Residue replacements in a minibinder against a DUF1016 N-terminal domain-containing protein

The starting design is an 80-residue minibinder that lays two helices against a DUF1016 N-terminal domain-containing protein from Prevotellaceae.

Target sequence: MSRQSLIQDLRQIIEQARVRVTATANYAQTMMYWHIGERINREVHDSQRAEYGKQIVSQVATQLQEEYGKKGFETRSIRRMMQFANFFADEQIVAQAARKLSWSHFIEVLPLKDDLQREFYITTEGDG

Starting design: LEDFDFDFDLDGGASPRELQRRLREGQMRFVDFLEDYFEERDETDDEEARRRLRRRFRRAYRRFRRFLREIYRIVREQNQ

Modelled complex:
């Protein structure tokens, strides 16, 4: 085995591992944001009060910022997580997409105006 | 990149299970479109070609959004 062949093999090992670490981190981050948005959307929907959504988003953002830092938990970010979960309502489908697409990709889709406010959930078997 | 062509003429009498099945189907096809869109965008550096990609994305987005709006409209009417 030549030194060049060894180095190429080692490059592949290192690069493949780094790609997997990055993909895993992106997936975990995207799914965390989806679950946060989904849970808040469900809270607002269950309240049946339109103004509750503004209050709860502000309160959640404040509390999460105190516990986990301001980065990523600004009110705007929370609203994007809610928008994300409304737009991609099926967890299994979004999980498949999150293996290939990062949060940045989903953010690019979400800037278009979204008037799909969660007025109704489509009932799943169990809790929707 | 194929155009997002998802025909989903929904019957207002569709059951909640049928609506859920159609919703999942539409979301899967839109996700497939998004994956292809971002892959082709990363491989395209010609400005005219990128403009064509953005127009196709906007068309796909409007079709999918219209689909979602129709699903939610039917669900809302069934719950009244």
């Amino acid at each position: 085995m030549s030194r060049q062949s060894l180095i190429q093999d080692l490059r592949q090992i290192i690069e493949q591992a780094r790609v997997r670490v990055t993909a895993t981190a992106n997936y975990a981050q995207t799914m965390m944001y989806w679950h946060i948005g989904e849970r808040i959307n469900r809270e607002v929907h269950d309240s049946q009060r339109a103004e509750y959504g503004k209050q709860i988003v502000s309160q959640v953002a404040t509390q999460l910022q105190e516990e986990y830092g301001k980065k990523g938990f600004e009110t705007r970010s929370i609203r994007r997580m809610m928008q994300f979960a409304n737009f991609f309502a099926d967890e299994q489908i979004v999980a498949q997409a999150a293996r290939k697409l990062s949060w940045s990709h989903f953010i690019e889709v979400l800037p278009l105006k979204d008037d799909l406010q969660r007025e109704f959930y489509i009932t799943t078997e169990g809790d929707g | 990149l194929e155009d997002f062509d998802f025909d989903f003429d929904l019957d207002g009498g569709a059951s909640p299970r049928e609506l859920q099945r159609r919703l999942r189907e539409g979301q899967m096809r839109f996700v497939d479109f998004l994956e292809d869109y971002f892959e082709e965008r990363d491989e395209t550096d010609d400005e005219e070609a990128r403009r064509r990609l953005r127009r196709r994305f906007r068309r796909a987005y409007r079709r999918f959004r219209r689909f979602l709006r129709e699903i939610y409209r039917i669900v809302r009417e069934q719950n009244q």

The binder's first helix covers the target's hydrophobic Phe88, Ile93, Leu101 and Val109, with salt bridges alongside, while the second rests mainly on target Phe87. Structures and outcomes alike are computed rather than measured, with each effect drawn from a comparison of predicted interfaces. Each round alters the parent sequence, meaning the best binder so far.

Round 1 changes phenylalanine 38 to tyrosine and arginine 69 to lysine. Phe38, on the first helix, touches target Leu101, His105, Glu108 and Val109, while Arg69 has no steady partner. Predicted affinity is about the same, so the parent sequence stays. Tyr38 trades the Val109 contact for hydrogen bonds to Glu108 and the His105 backbone, perhaps an even exchange, and Lys69 reaches target Leu116.

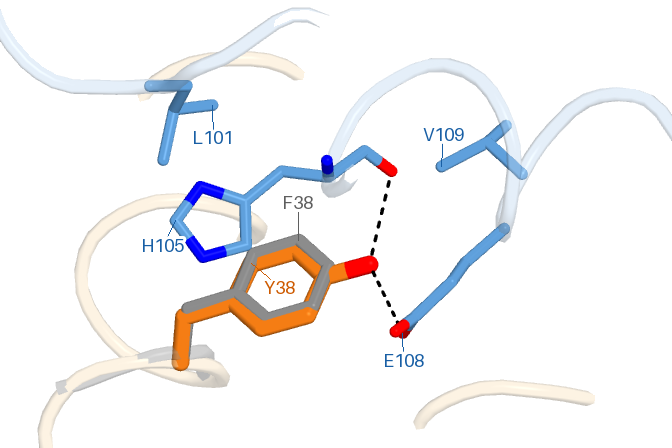
Phenylalanine 38 to tyrosine beside target Leu101, His105, Glu108 and Val109, with the old side chain gray, the new one orange and target residues blue. Only one of the repeated predictions is pictured each time, with dashes for its possible hydrogen bonds; a bond that most other predictions lack is treated as absent in the text.

Round 2 changes arginine 17 to histidine and arginine 24 to tyrosine in the first helix. Arg17 makes no lasting contact, but Arg24 lies on target Ile93 and pairs with Asp90. Predicted affinity falls sharply. The model finds no reliable placement, possibly because tyrosine cannot keep the salt bridge.

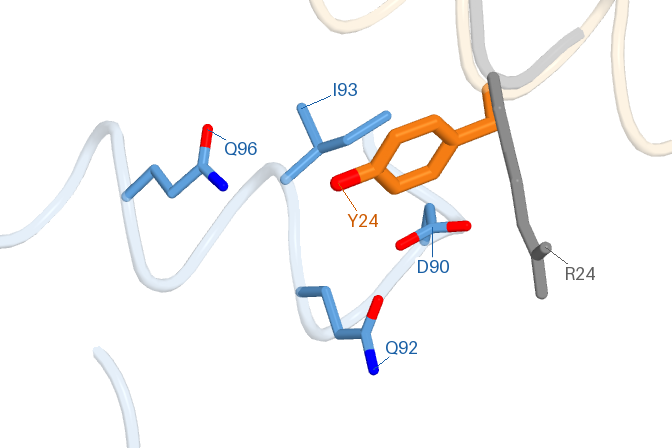
Arginine 24 to tyrosine, overlaid on the parent pose near target Asp90 and Ile93.

Round 3 takes arginine 17 to tyrosine, phenylalanine 38 to tryptophan and arginine 65 to asparagine. Phe38 sits by target Leu101, and Arg65 on target Leu116. The predicted effect is strongly negative. No dependable complex emerges; tryptophan may be too bulky here, though its effect is not isolated.

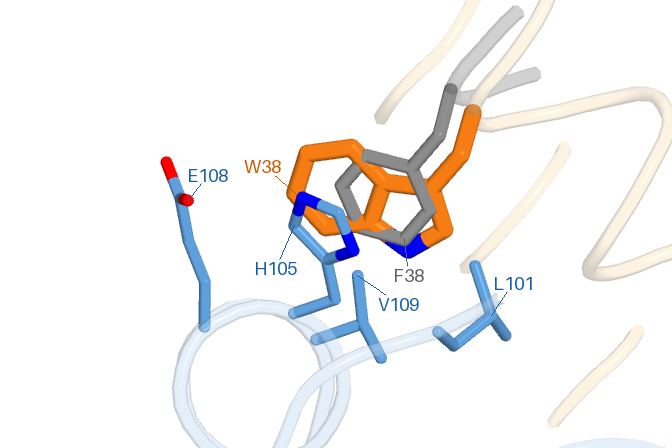
Phenylalanine 38 to tryptophan among target Leu101, His105 and Val109.

Round 4 changes the unengaged arginine 17 to asparagine, and phenylalanine 38 to glutamine at the target's Leu101 patch. By the model, this variant is much less likely to bind. Its position is uncertain, plausibly because a flexible amide substitutes poorly for an aromatic ring.

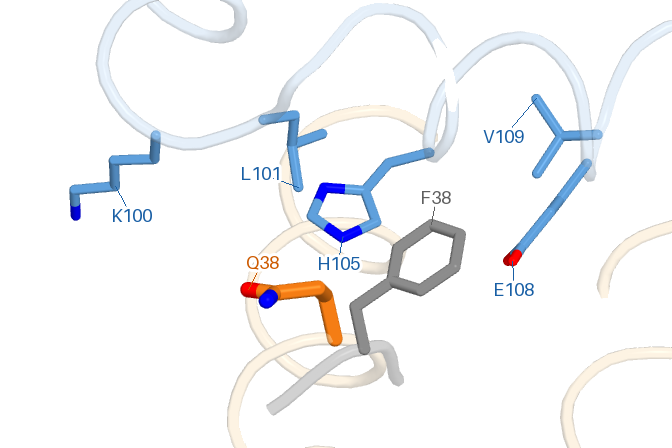
Phenylalanine 38 to glutamine near target Leu101, His105 and Val109.

Round 5 changes glutamate 35 to phenylalanine and arginine 65 to aspartate. Glu35 touches target Leu101 and forms a salt bridge with Lys100, while Arg65, on the second helix, meets target Leu116. Predicted affinity rises, and this becomes the parent sequence. Phe35 covers target Ala97, Lys100 and Leu101, and Asp65 pairs with target Lys113. Broader hydrophobic contact, the new charge pair or both may be responsible.

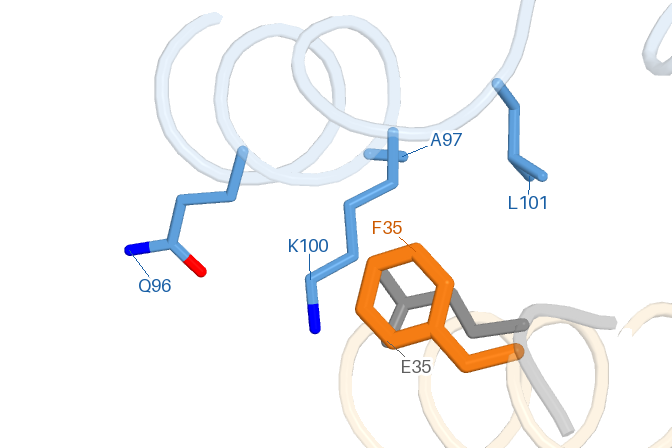
Glutamate 35 to phenylalanine beside target Ala97, Lys100 and Leu101.

Round 6 takes proline 16 to leucine, glutamine 27 to alanine and phenylalanine 64 to tyrosine. Pro16 has no steady partner, Gln27 hydrogen-bonds to the target backbone at Ala89 and Asp90, and Phe64 rests on target Phe87. Predicted affinity decreases greatly. With no trustworthy pose, the contacts cannot say why.

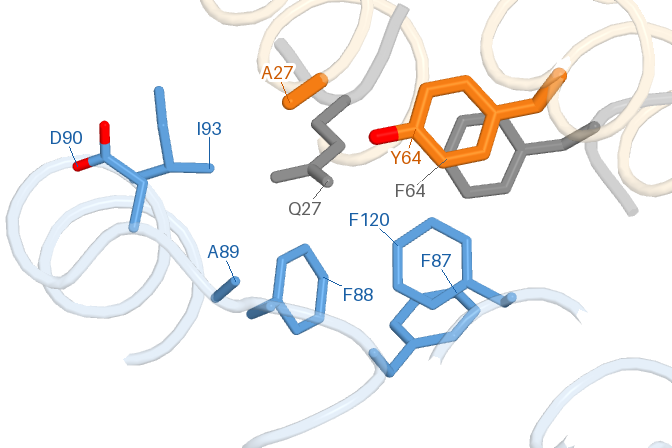
Glutamine 27 to alanine and phenylalanine 64 to tyrosine, with target Phe87, Phe88 and Asp90.

Round 7 changes arginine 41 to tyrosine and arginine 69 to glutamate. Arg41 pairs with target Glu108, whereas Arg69 sits near the like charge of target Lys113. The result is a steep fall in predicted affinity. The binder has no settled position, so losing the salt bridge may outweigh any relief of repulsion.

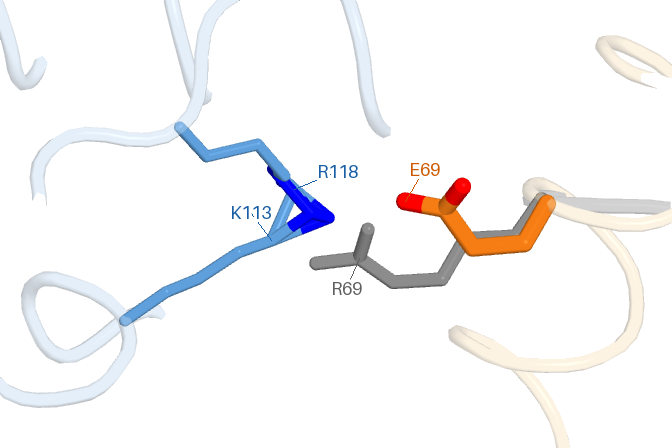
Arginine 69 to glutamate, overlaid on the parent pose near target Lys113 and Arg118.

Round 8 changes arginine 41 to lysine and tyrosine 61 to tryptophan, where the old residues meet target Glu108 and Phe87 respectively. The model makes binding far less likely and offers no firm arrangement. Lysine keeps the charge but may lack arginine's reach, or tryptophan may crowd the interface.

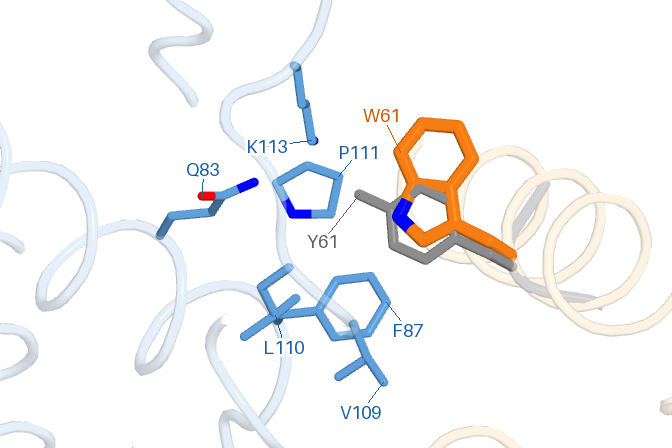
Tyrosine 61 to tryptophan, overlaid on the parent pose by target Phe87, Val109 and Pro111.

Round 9 takes leucine 34 to arginine, valine 75 to aspartate and asparagine 79 to aspartate. Leu34 nestles among target Phe88, Leu101 and Val109, Val75 touches target Thr123, and Asn79 is unengaged. Predicted affinity drops heavily. No convincing complex forms, plausibly because burying a charge among hydrophobic side chains is costly.

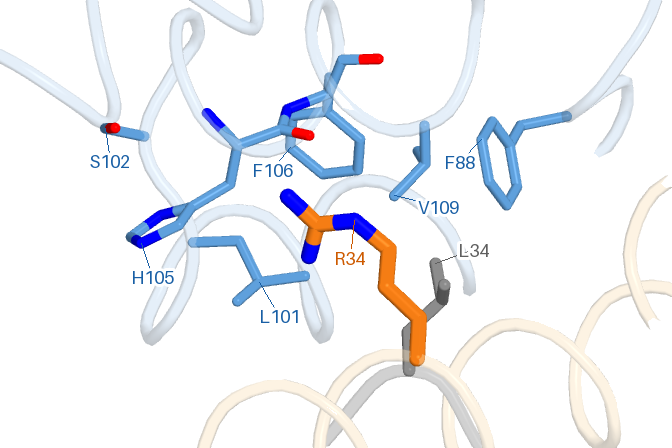
Leucine 34 to arginine, overlaid on the parent pose among target Phe88, Leu101 and Val109.

Round 10 changes methionine 28 to alanine and aspartate 65 to glutamate. Met28 lies on target Ile93, and Asp65 pairs with target Lys113. The predicted effect is negative. Ala28 only grazes Ile93, and Glu65 loses the salt bridge despite keeping the charge; either loss could matter.

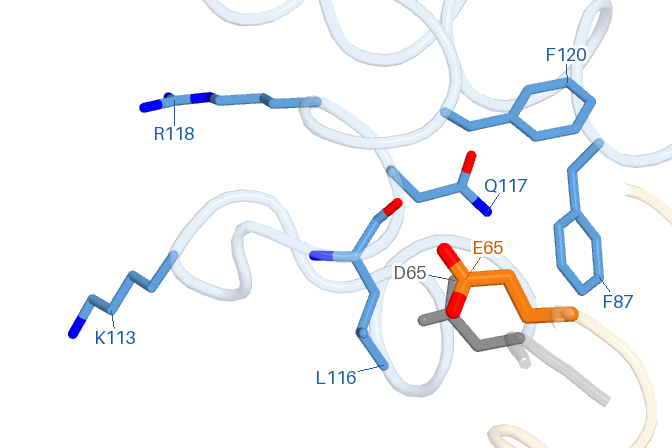
Aspartate 65 to glutamate near target Lys113 and Leu116.

Round 11 changes arginine 24 to valine and tyrosine 72 to phenylalanine. Arg24 pairs with target Asp90, and Tyr72 hydrogen-bonds to the backbone of target Asn86. Predicted affinity falls a long way. The pose is unreliable, as in round 2, which points toward the shared loss of Arg24 without isolating it.

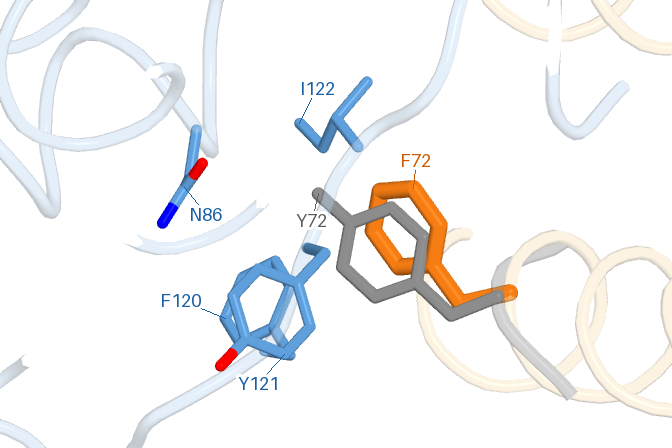
Tyrosine 72 to phenylalanine, overlaid on the parent pose near target Asn86 and Phe120.

Round 12 takes phenylalanine 33 to tryptophan, tyrosine 61 to arginine and phenylalanine 64 to tyrosine. Phe33 has no regular target contact, while the other two lean on target Phe87 from the second helix. Predicted affinity increases greatly, and all three replacements enter the parent sequence. Arg61 and Tyr64 still touch Phe87 and add hydrogen bonds to the target backbone, Arg61 at Val109 and Leu110, and Tyr64 at Phe87. Trp33 stays unengaged, and binder Tyr72 loses its bond to target Asn86. Satisfying exposed backbone groups while keeping the packing probably helps, although no single replacement can take the credit.

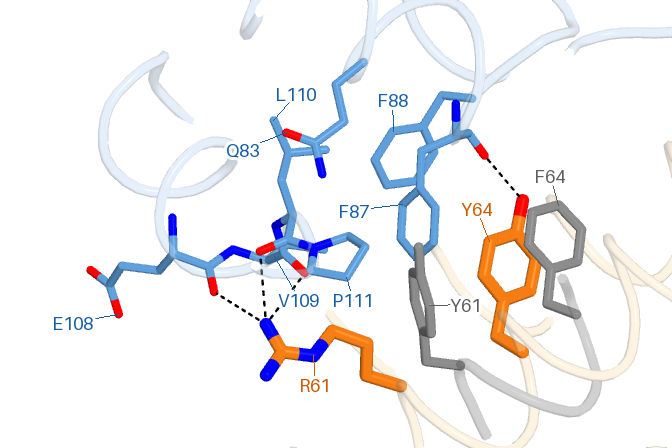
Tyrosine 61 to arginine and phenylalanine 64 to tyrosine, with target Phe87, Val109 and Leu110.

Round 13 changes phenylalanine 38 to histidine and tyrosine 72 to asparagine. Phe38 touches target Leu101, His105 and Val109, and Tyr72 now lies along the target loop at Leu116, Arg118, Glu119 and Phe120. The predicted effect is large and negative. His38 loses Val109, Asn72 keeps only Glu119 and Phe120, and binder Arg61 loses its hydrogen bond to Val109. Smaller, more polar side chains seem to cover these surfaces poorly.

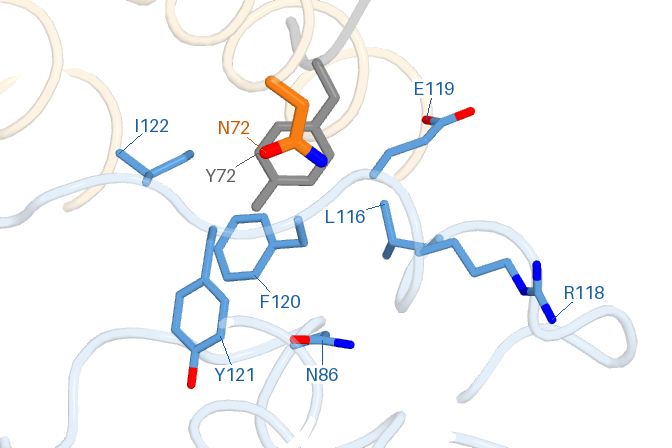
Tyrosine 72 to asparagine beside target Leu116, Arg118, Glu119 and Phe120.

Round 14 changes proline 16 to leucine and glutamine 27 to alanine. Pro16 just brushes target Phe120, while Gln27 touches target Phe88 and Ile93 and bonds to the Ala89 and Asp90 backbone. By the model, the variant is more likely to bind, and it becomes the parent sequence. Leu16 settles against Phe120, Ala27 keeps only Ile93, and binder Leu68 gains target Leu116. Added hydrophobic contact may outweigh the lost hydrogen bonds. All the replacements from round 6 are now present, so their effect appears to depend on having Trp33, Arg61 or both in the binder.

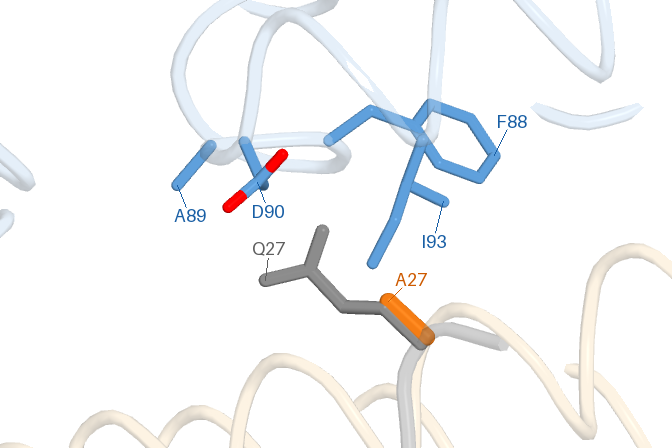
Glutamine 27 to alanine near target Phe88, Ala89, Asp90 and Ile93.

Round 15 takes glutamine 20 to arginine, methionine 28 to arginine and tyrosine 72 to phenylalanine. Gln20 touches target Phe120, Met28 meets target Ile93 and Gln96, and Tyr72 lines the target loop. Predicted affinity holds roughly level, and the parent sequence is kept. Arg20 and Arg28 retain Phe120 and Ile93 respectively, Arg28 hydrogen-bonds to Gln96, and Phe72 still covers the loop. Long side chains and an aromatic ring probably preserve similar packing.

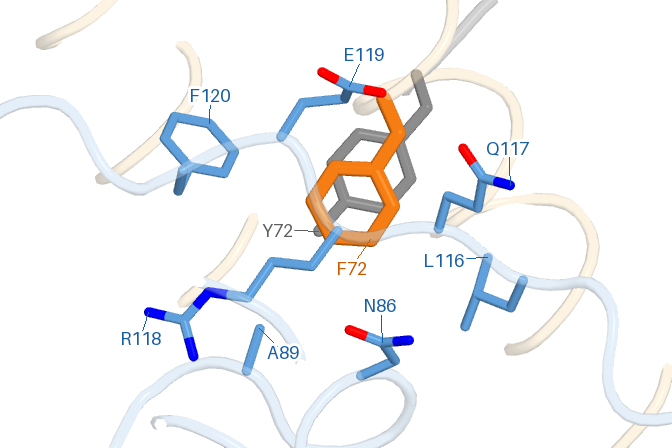
Tyrosine 72 to phenylalanine along target Leu116 through Phe120.

Round 16 changes leucine 23 to alanine and glutamate 39 to alanine in the first helix. Leu23 rests on target Phe120, and Glu39 has no steady partner. Predicted affinity decreases. Ala23 no longer reaches the target, and binder Gln20, Leu68 and Val75 also lose contacts with the loop, suggesting that leucine supports the surrounding packing.

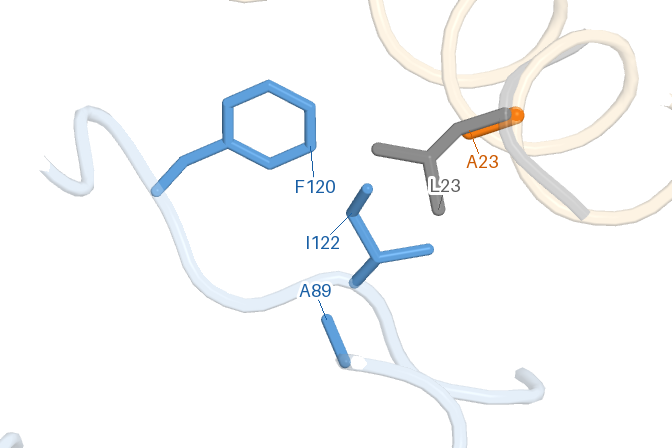
Leucine 23 to alanine near target Ala89, Phe120 and Ile122.

The best design overall is the parent sequence from round 14, which carries the replacements of rounds 5, 12 and 14. Its interface is modelled with confidence, and its predicted affinity is far above that of the starting design.

Final design: LEDFDFDFDLDGGASLRELQRRLREGAMRFVDWLFDYFEERDETDDEEARRRLRRRFRRARRRYDRFLREIYRIVREQNQ

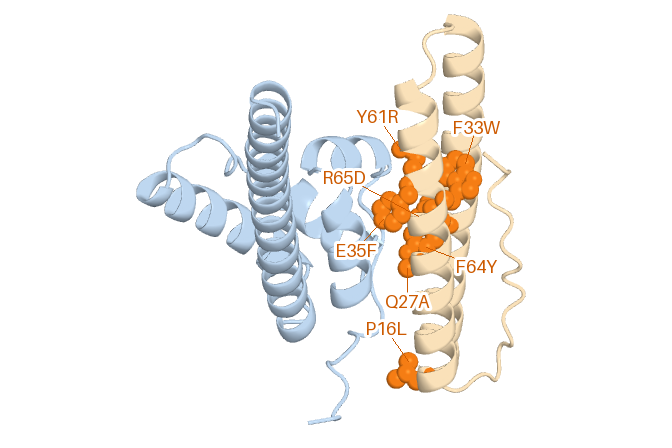
The final complex, with the target pale blue, the binder pale orange and side chains that differ from the start as orange spheres.

The predictions favor a hydrophobic first-helix face, with binder Phe30, Val31, Leu34, Phe35 and Phe38 over target Phe88, Ala97, Leu101 and Val109. They also favor leucines at binder positions 16 and 23 against target Phe120, and phenylalanine or tyrosine at positions 38 and 72. Around this packing, binder Arg61 and Tyr64 donate hydrogen bonds to the target backbone, while Arg24 and Arg41 face the target's acidic Asp90 and Glu108.

Because the replacements come in groups, the cautions are inferences. The predictions argue against a charge at binder position 34, a bulkier or a smaller polar residue at 38, short side chains at 23, 28 or 72, and giving up the arginines at 24 and 41. They also favor retesting a rejected replacement once other parts of the interface have changed.